Improving a two-helix binder against a DUF4468 domain-containing protein

The target is a DUF4468 domain-containing protein from Bacteroidota, and the sequence used here may be one domain of it. The binder is a small protein of 66 residues.

Target sequence: MNIKYLVIALFCLFSFSKTYSQSNIFSDTVSYSKWKLSKNDVYKIFKGKLKKIQPSDTLKIEETEDKNIFSGKGFFLYNHNINFDTTDAFLNKTYVGQVHGSIHYNIKIEFQKKIMIVSVSDFNHIAKGMRYGKKSLGKNIFVKPKPSKDEESVWLEKVRMDMVNYCNRFNVRFKLWFMVNLL

Starting binder sequence: SKEKDRLIDAKLKKFKKKKKAFMKESKRKKAAAGGDDEEKERIRDELFDQLQALMQEYEREVDAIE

Structure prediction before any mutation:
């Protein structure tokens, strides 16, 4: 677990540091020949319109005017419990739930001659709220905030880093979903 | 080229066999977890790690053939 998060976090931090204004775009490729597939085999899967990558996901992909490009929108739930460091269990519960909700994204799938390119962008965190309030990070998941010493700001930075890791795993989850279900 | 295709086919067959085994084991572990959603999520993450490593192994093996 820690090694995987370290690898994903390092890649994300490296990309985030170098491409601060470009942090909303992640891409990966799938080689047809490497996996003994044809372009047509892969195309047929996406022409059927994916609806889920994971049980908690919603995804809608449609063919664009360029038949080699599918695009879509989706979201996945974010219900992680990042503790607000306090001995008051009730107070901790009120903070933890404020960030629960969904992370929305755009996806693009391009079918080139030898490879398929999967791009995910525009991650947008929308808190649905709890009885005690809500805190949305919006489109700032990959934007490092100014340092602050207050307890809420420290906690929100922990939440943000967790969302960064979770979003980075989406690209890997999508590729693995593809390989698992196609192969 | 024919030889390379046969070697890649063998590696792909190995990949599919290991994938099926990992998925079957993950399904058994989730069933044993009952209603423990945190444990089920941990088991899913474990499967995810196993499949990622398996995919990387396959890609390395194919790269070495090509």
């Amino acid at each position: 677990m820690n090694i995987k998060y370290l690898v994903i976090a390092l890649f994300c931090l490296f990309s985030f540091s170098k491409t601060y204004s470009q942090s909303n775009i992640f891409s990966d490729t799938v080689s047809y020949s490497k996996w003994k597939l044809s372009k047509n085999d892969v195309y047929k899967i996406f022409k059927g319109k994916l609806k889920k990558i994971q049980p908690s996901d919603t995804l809608k992909i449609e063919e664009t005017e360029d038949k080699n490009i599918f695009s879509g929108k989706g979201f996945f739930l974010y219900n992680h419990n990042i503790n607000f460091d306090t001995t008051d269990a009730f107070l901790n519960k009120t903070y933890v739930g404020q960030v629960h909700g969904s992370i929305h994204y755009n996806i693009k799938i391009e079918f080139q001659k030898k490879i398929m390119i999967v791009s995910v962008s525009d991650f947008n965190h929308i808190a649905k709220g709890m009885r005690y309030g809500k805190k949305s990070l919006g489109k700032n998941i990959f934007v490092k905030p100014k340092p602050s010493k207050d307890e809420e700001s420290v906690w929100l930075e922990k939440v943000r880093m967790d969302m960064v890791n979770y979003c980075n795993r989406f690209n890997v989850r999508f590729k693995l979903w593809f390989m698992v279900n196609l192969l | 080229s024919k030889e390379k295709d046969r070697l890649i086919d063998a590696k792909l067959k190995k990949f599919k066999k290991k994938k099926k085994a990992f998925m079957k084991e993950s399904k058994r572990k989730k069933a044993a977890a009952g209603g423990d959603d945190e444990e089920k999520e941990r088991i899913r993450d474990e499967l995810f790690d196993q499949l990622q490593a398996l995919m990387q192994e396959y890609e390395r093996e194919v790269d070495a053939i090509e």

The structures described here are computed models, and whether a change strengthened or weakened binding was likewise predicted by computation, not measured in an experiment.

The site on the target combines grease with positive charge. W35, V172, L176, M179, V180 and L183 offer hydrophobic surface, while K18, K34, K36, R169, R173 and K175 surround it with basic side chains. The binder meets it with two helices. In the starting model, helix 1 placed D5 and D9 in salt bridges with the target's K36, rested F15 on W35 and L183, and used the side chain of K19 to hydrogen-bond to the target's backbone. Helix 2 set F48 against R173 and L176, M55 against W35 and M179, and Y58 against K34 and W35, with acids D45, E59 and D63 paired to basic target residues.

The first mutant carried D9->H in helix 1 and D45->E in helix 2. D9 had formed a salt bridge with K36, and D45 one with R169. With both changes applied to the binder, binding was predicted to stay about flat, so neither was kept. H9 had no steady contact with the target, while E45 bridged both R169 and R173. A loss at one position may have offset a gain at the other, but the pair cannot show this.

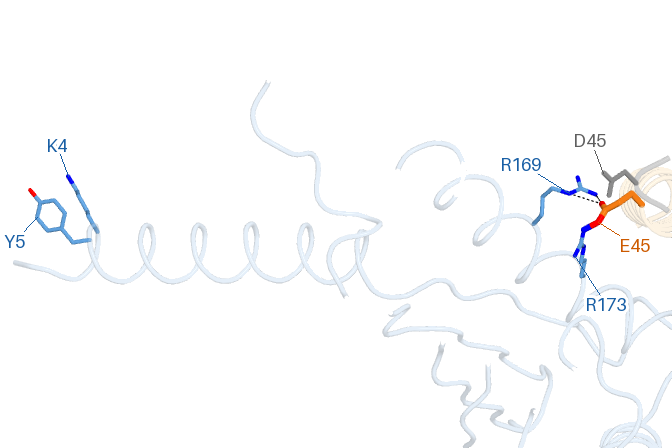
D45->E near the target's K4, Y5, R169 and R173, with the old binder side chain in gray, the new one in orange and the target's residues in blue. The close-ups each come from a single predicted structure, whose polar contacts are dashed; the text follows the consensus of the predictions, so the two can differ.

The next mutant combined I8->V and Y58->R. I8 had packed against K36, and Y58 had hydrogen-bonded to the backbone of K34 while lying against K34 and W35. The modelled complex between the target and this mutant bound far less tightly than the best design so far, which remained the starting binder. The model gave no reliable placement for either new residue. Arginine probably suits position 58 poorly, since it brings positive charge toward K34, though the valine may have contributed.

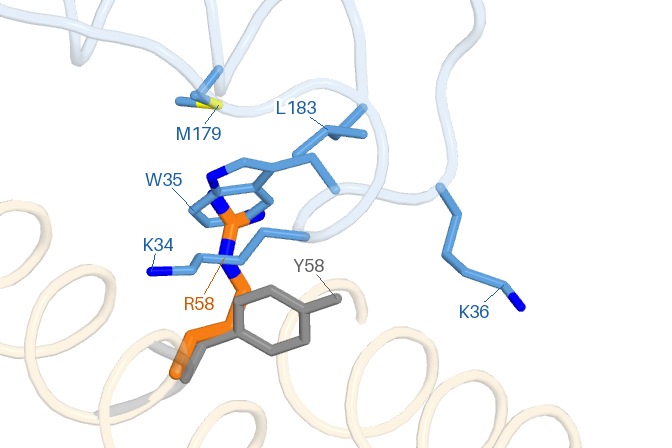
Y58->R, with the mutant laid onto the earlier design's pose, beside the target's K34, W35, K36, M179 and L183.

A single change came next, D5->S, near the start of helix 1, where D5 had made a salt bridge with K36. In the D5->S mutant, the binder's hold on the target was predicted to be stronger, and S5 was carried forward. Serine kept a hydrogen bond to K36, but M55 and E59 both lost contacts with K175. The listed contacts therefore do not explain the gain.

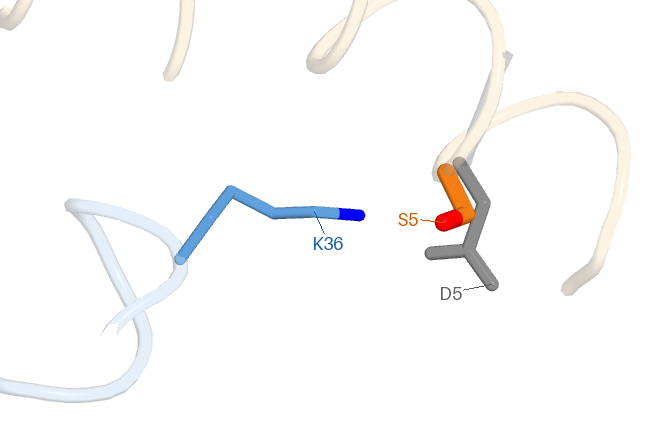
D5->S beside the target's K36, with the old binder laid onto the new pose.

Two changes in helix 2 followed, L51->F and D63->N. L51 had packed on M179, and D63 had held a salt bridge with K34. Together they were predicted to be unfavorable for binding, and both were dropped. F51 reached V180 as well as M179, while N63 kept only a hydrogen bond to K34. The likelier cost is the lost negative charge opposite a lysine, but the larger ring at position 51 cannot be cleared.

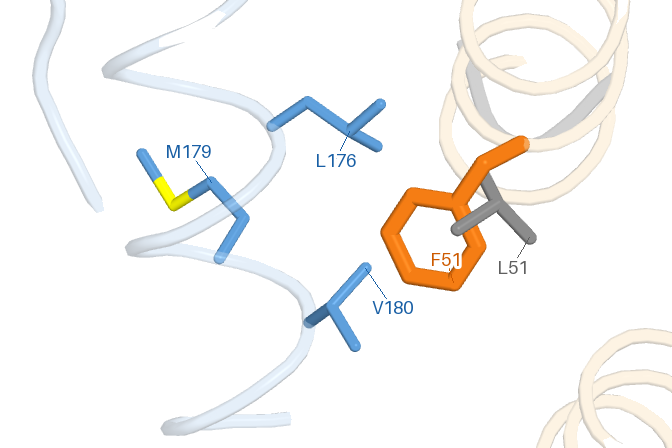
L51->F near the target's L176, M179 and V180, with the old binder laid onto the new pose.

The next mutant carried F48->N and Y58->F. In the best design so far, F48 covered V172, K175, L176 and M179, and Y58 made the contacts with K34 and W35 already described. The two changes in the binder were expected to lower affinity for the target sharply, and neither was kept. No dependable placement emerged for either residue. Asparagine is small and polar, a poor substitute for an aromatic ring on greasy surface, and phenylalanine lacks the hydroxyl needed for tyrosine's hydrogen bond; either could have done the damage.

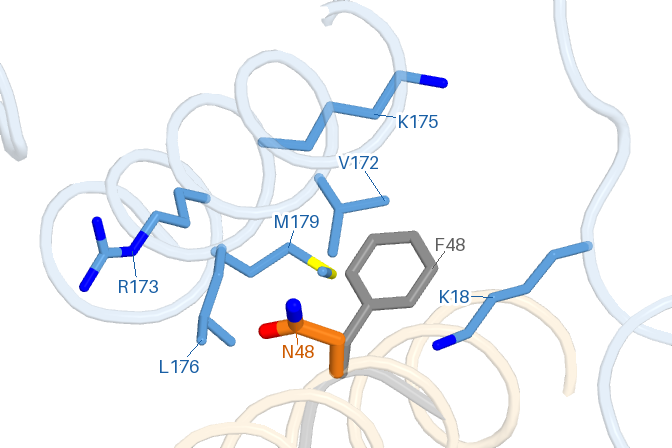
F48->N, with the mutant laid onto the earlier design's pose, among the target's K18, V172, R173, K175, L176 and M179.

K16->R and M55->K were then made together. K16 had no steady contact with the target, whereas M55 packed on W35, M179 and L183. With these changes applied, binding was predicted to go up, and R16 and K55 both joined the best design so far. R16 made only slight contact with L183, and K55 still lay against W35 and L183 but no longer against M179. Lysine's long carbon chain can cover hydrophobic surface, which may explain why the swap was tolerated, but the contacts do not account for the improvement.

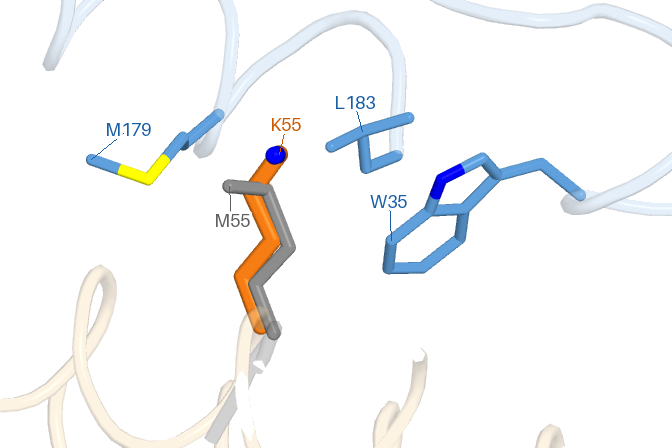
M55->K beside the target's W35, M179 and L183.

The next mutant held two neighboring changes, F48->P and D49->E. F48 was still packed on V172, K175, L176 and M179, and D49 had no steady contact. The modelled complex of this mutant bound the target far less tightly than the best design so far, which stayed as it was. P48 touched only V172 and L176, E49 gained nothing steady, and K19 lost its packing on V180. Proline is smaller than phenylalanine and fits badly inside a helix, so it is the likelier culprit.

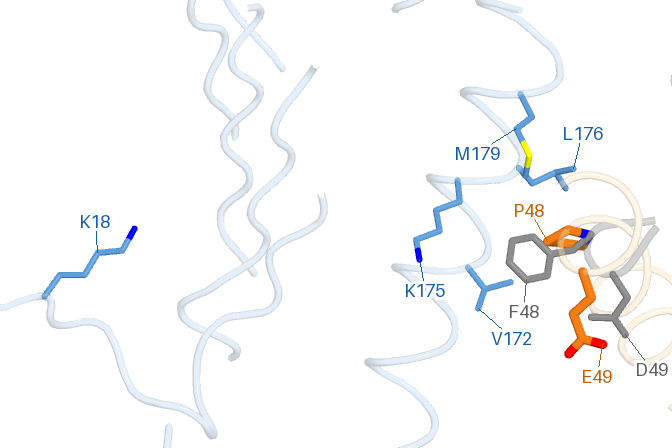
F48->P and D49->E near the target's K18, V172, K175, L176 and M179.

R44->V and E59->D came next. R44 packed on R173 and L176 despite sitting near R173's like charge, and E59 packed on K34 and W35 and hydrogen-bonded to W35. In this mutant, the binder's hold on the target was predicted to be much weaker, and both changes were discarded. The pose differed, V44 only grazed the target's P55 and R173, and D59 had no steady contact. Both new side chains are shorter, which may be why they lost their reach.

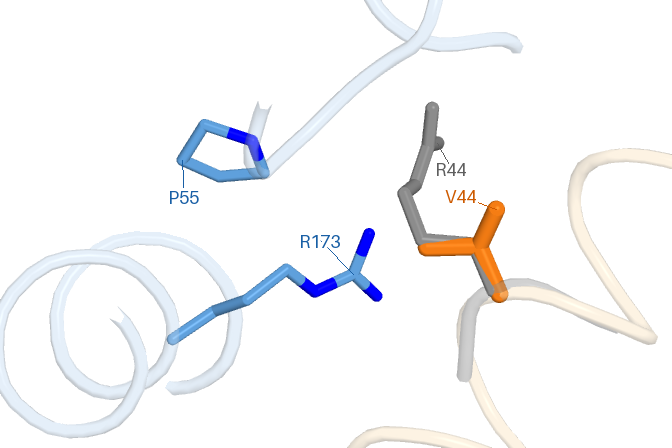
R44->V near the target's P55 and R173, with the old binder laid onto the new pose.

The following mutant paired L12->P with K55->M, the second restoring the starting residue. L12 had packed on W35 and K36, and K55 on W35 and L183. The combination was predicted to be strongly unfavorable for binding and was not kept. M55 touched W35, M179, V180 and L183, yet P12 had no steady contact, the pose shifted, and S5 and D9 lost their contacts with K36. A proline within helix 1 probably disturbed the helix, outweighing methionine's added contacts.

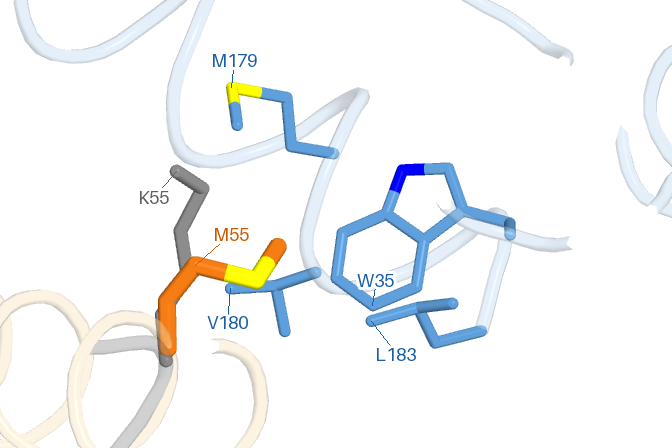
K55->M among the target's W35, M179, V180 and L183, with the old binder laid onto the new pose.

Next came L12->D and F15->K, both on the greasy face of helix 1. L12 packed on W35 and K36, and F15 on W35 and L183. These changes in the binder were expected to lower affinity for the target by a wide margin, so L12 and F15 stayed. Neither new side chain could be placed with confidence. Charged groups are a poor match for the hydrophobic surface of W35 and L183, which is the likely reason.

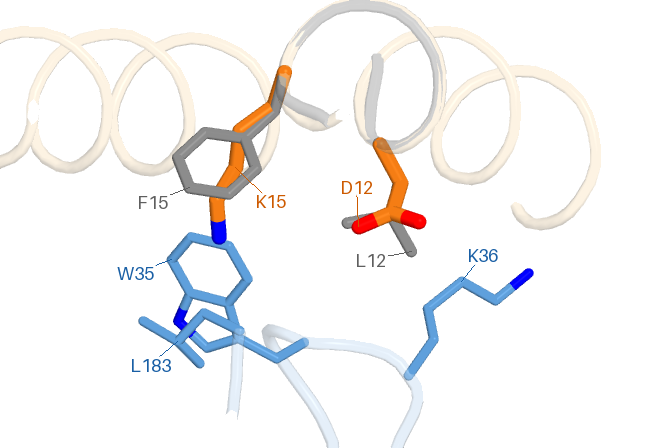
L12->D and F15->K, with the mutant laid onto the earlier design's pose, beside the target's W35, K36 and L183.

One mutant then changed both helices, with M23->Y and R44->P. M23 had packed on V180, and R44 on R173 and L176. With the two changes applied, binding was predicted to go down steeply, and the best design so far was unchanged. Y23 found a hydrogen bond to N181, but P44 only brushed R173. The pose shifted, S5 lost its backbone hydrogen bond to K36, and E59 lost its packing on W35. Proline's poor fit in a helix again offers a plausible reason, though M23->Y was not tested alone.

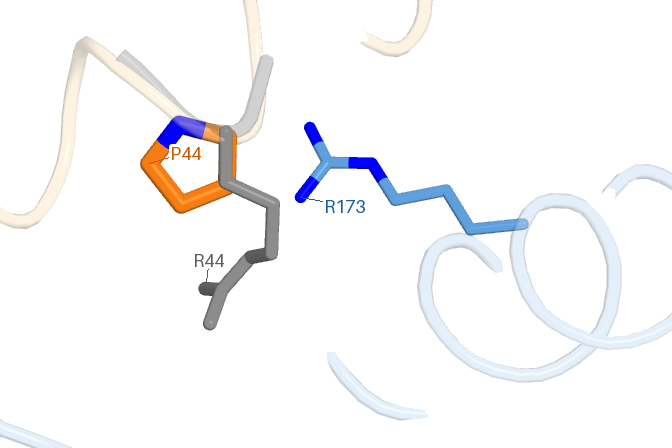
R44->P beside the target's R173, with the old binder laid onto the new pose.

The next pair was I8->D and K19->F, both in helix 1. I8 packed on K36, while the side chain of K19 hydrogen-bonded to the backbone of M179, V180 and L183 and packed on V180. The modelled complex with this mutant bound far less tightly than the best design so far, and neither change was kept. The model settled on no trustworthy position for D8 or F19. Phenylalanine's side chain cannot form the hydrogen bonds that lysine made, a probable cause, but the loss of isoleucine may also matter.

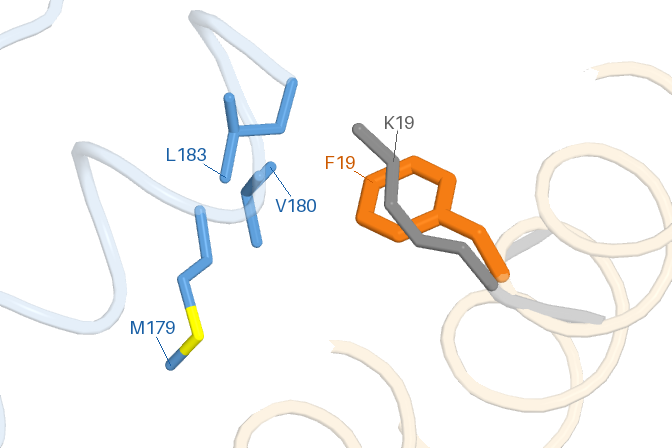
K19->F, with the mutant laid onto the earlier design's pose, near the target's M179, V180 and L183.

S5->D and L54->A were tried together next, the first returning position 5 to its starting residue. S5 had hydrogen-bonded to K36 through both its backbone and its side chain, and L54 had no steady contact with the target. In this mutant, the binder's hold on the target was predicted to be stronger, and D5 and A54 were carried forward. D5 barely met K36, L12 lost its packing there, and A54 still had no steady contact. The contacts leave the gain unexplained, and nothing shows which change produced it.

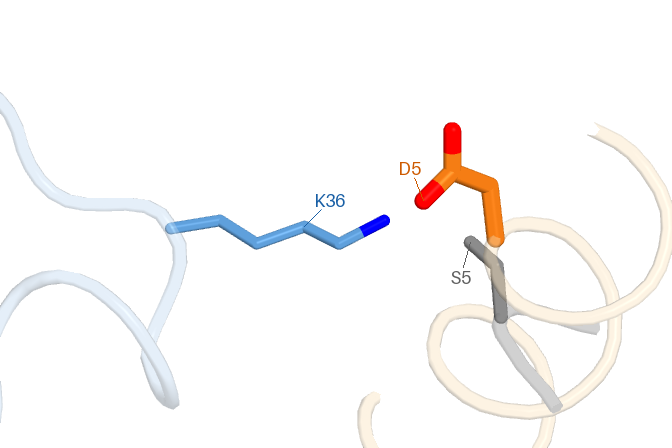
S5->D beside the target's K36.

D45->N was then tested alone. D45 packed on K18 and made a salt bridge with R169. The change was predicted to be roughly neutral for binding, so D45 stayed. N45 kept only a slight contact with V172. Uncharged asparagine cannot form a salt bridge, yet little was lost, which suggests that this particular bridge adds little.

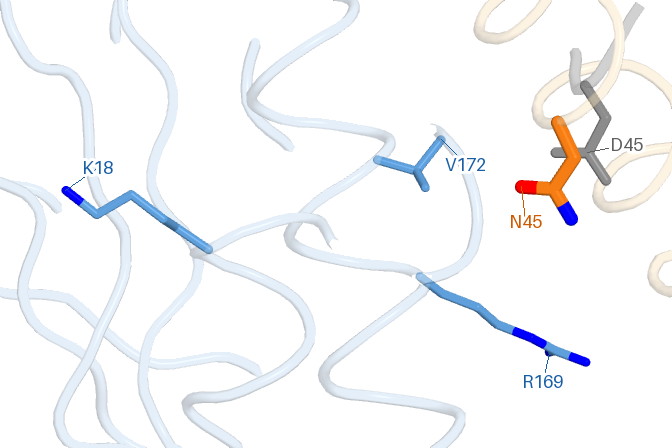
D45->N near the target's K18, R169 and V172.

Another mutant joined R16->Y in helix 1 with Q52->D in helix 2. R16 had touched L183 lightly, and Q52 had made similarly slight contact with M179. The two changes in the binder were expected to lower affinity for the target severely, and neither was kept. Y16 packed on L183 while F15 lost its contact there, and D52 still only grazed M179. The bulky tyrosine may have displaced F15, although an acid beside greasy M179 could also have hurt.

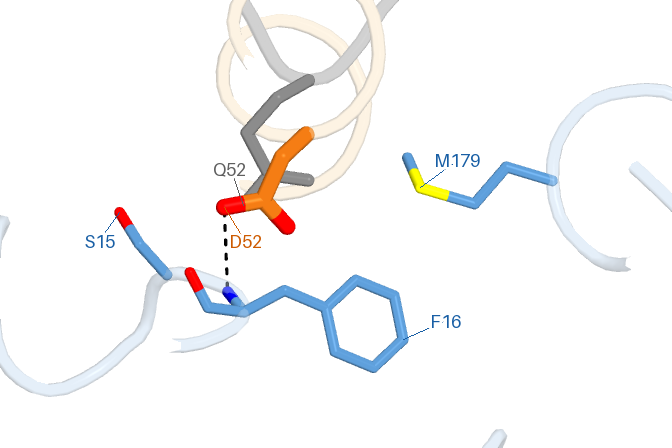
Q52->D near the target's S15, F16 and M179.

The best design of the whole series was therefore the one carrying K16->R, L54->A and M55->K relative to the start, with position 5 back to aspartate. It was predicted to bind far better than the starting binder.

Best binder sequence: SKEKDRLIDAKLKKFRKKKKAFMKESKRKKAAAGGDDEEKERIRDELFDQLQAAKQEYEREVDAIE

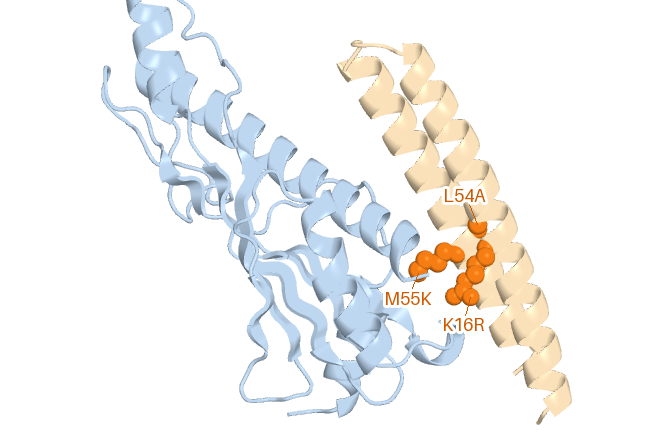
The whole complex, with the target in pale blue, the binder in pale orange and the side chains that differ from the start as orange spheres.

The predictions favor a binder that covers this target's hydrophobic surface and answers its basic rim. In helix 1, L12 and F15 supply greasy contact with W35 and L183, and K19 supplies a long side chain that hydrogen-bonds to the backbone near the end of the target. In helix 2, F48 fills the patch around V172, L176 and M179, and Y58 offers both a ring for W35 and a hydroxyl for hydrogen bonding at K34. Every mutant that altered one of these positions was predicted to be much worse, but each carried a second change, so their separate weights remain uncertain.

Acids suit the basic rim, but not equally everywhere. E59 and D63 sit beside W35 and K34, and the mutants that altered them fared worse, again in pairs. Position 45 is more forgiving: asparagine alone was nearly neutral, as was glutamate alongside D9->H. Position 5 accepted both serine and aspartate in improved designs. At position 55, lysine arrived with a gain and can rest on W35, though its benefit was never separated from that of R16.

What the predictions advise against is proline within either helix, charge or small polar groups in place of the greasy contacts, and shortened side chains at positions 44 and 59. All of these appeared only in paired changes, so they are best treated as strong cautions. A new contact is no guarantee either: Y16 and Y23 each gained one in mutants predicted to bind much less tightly.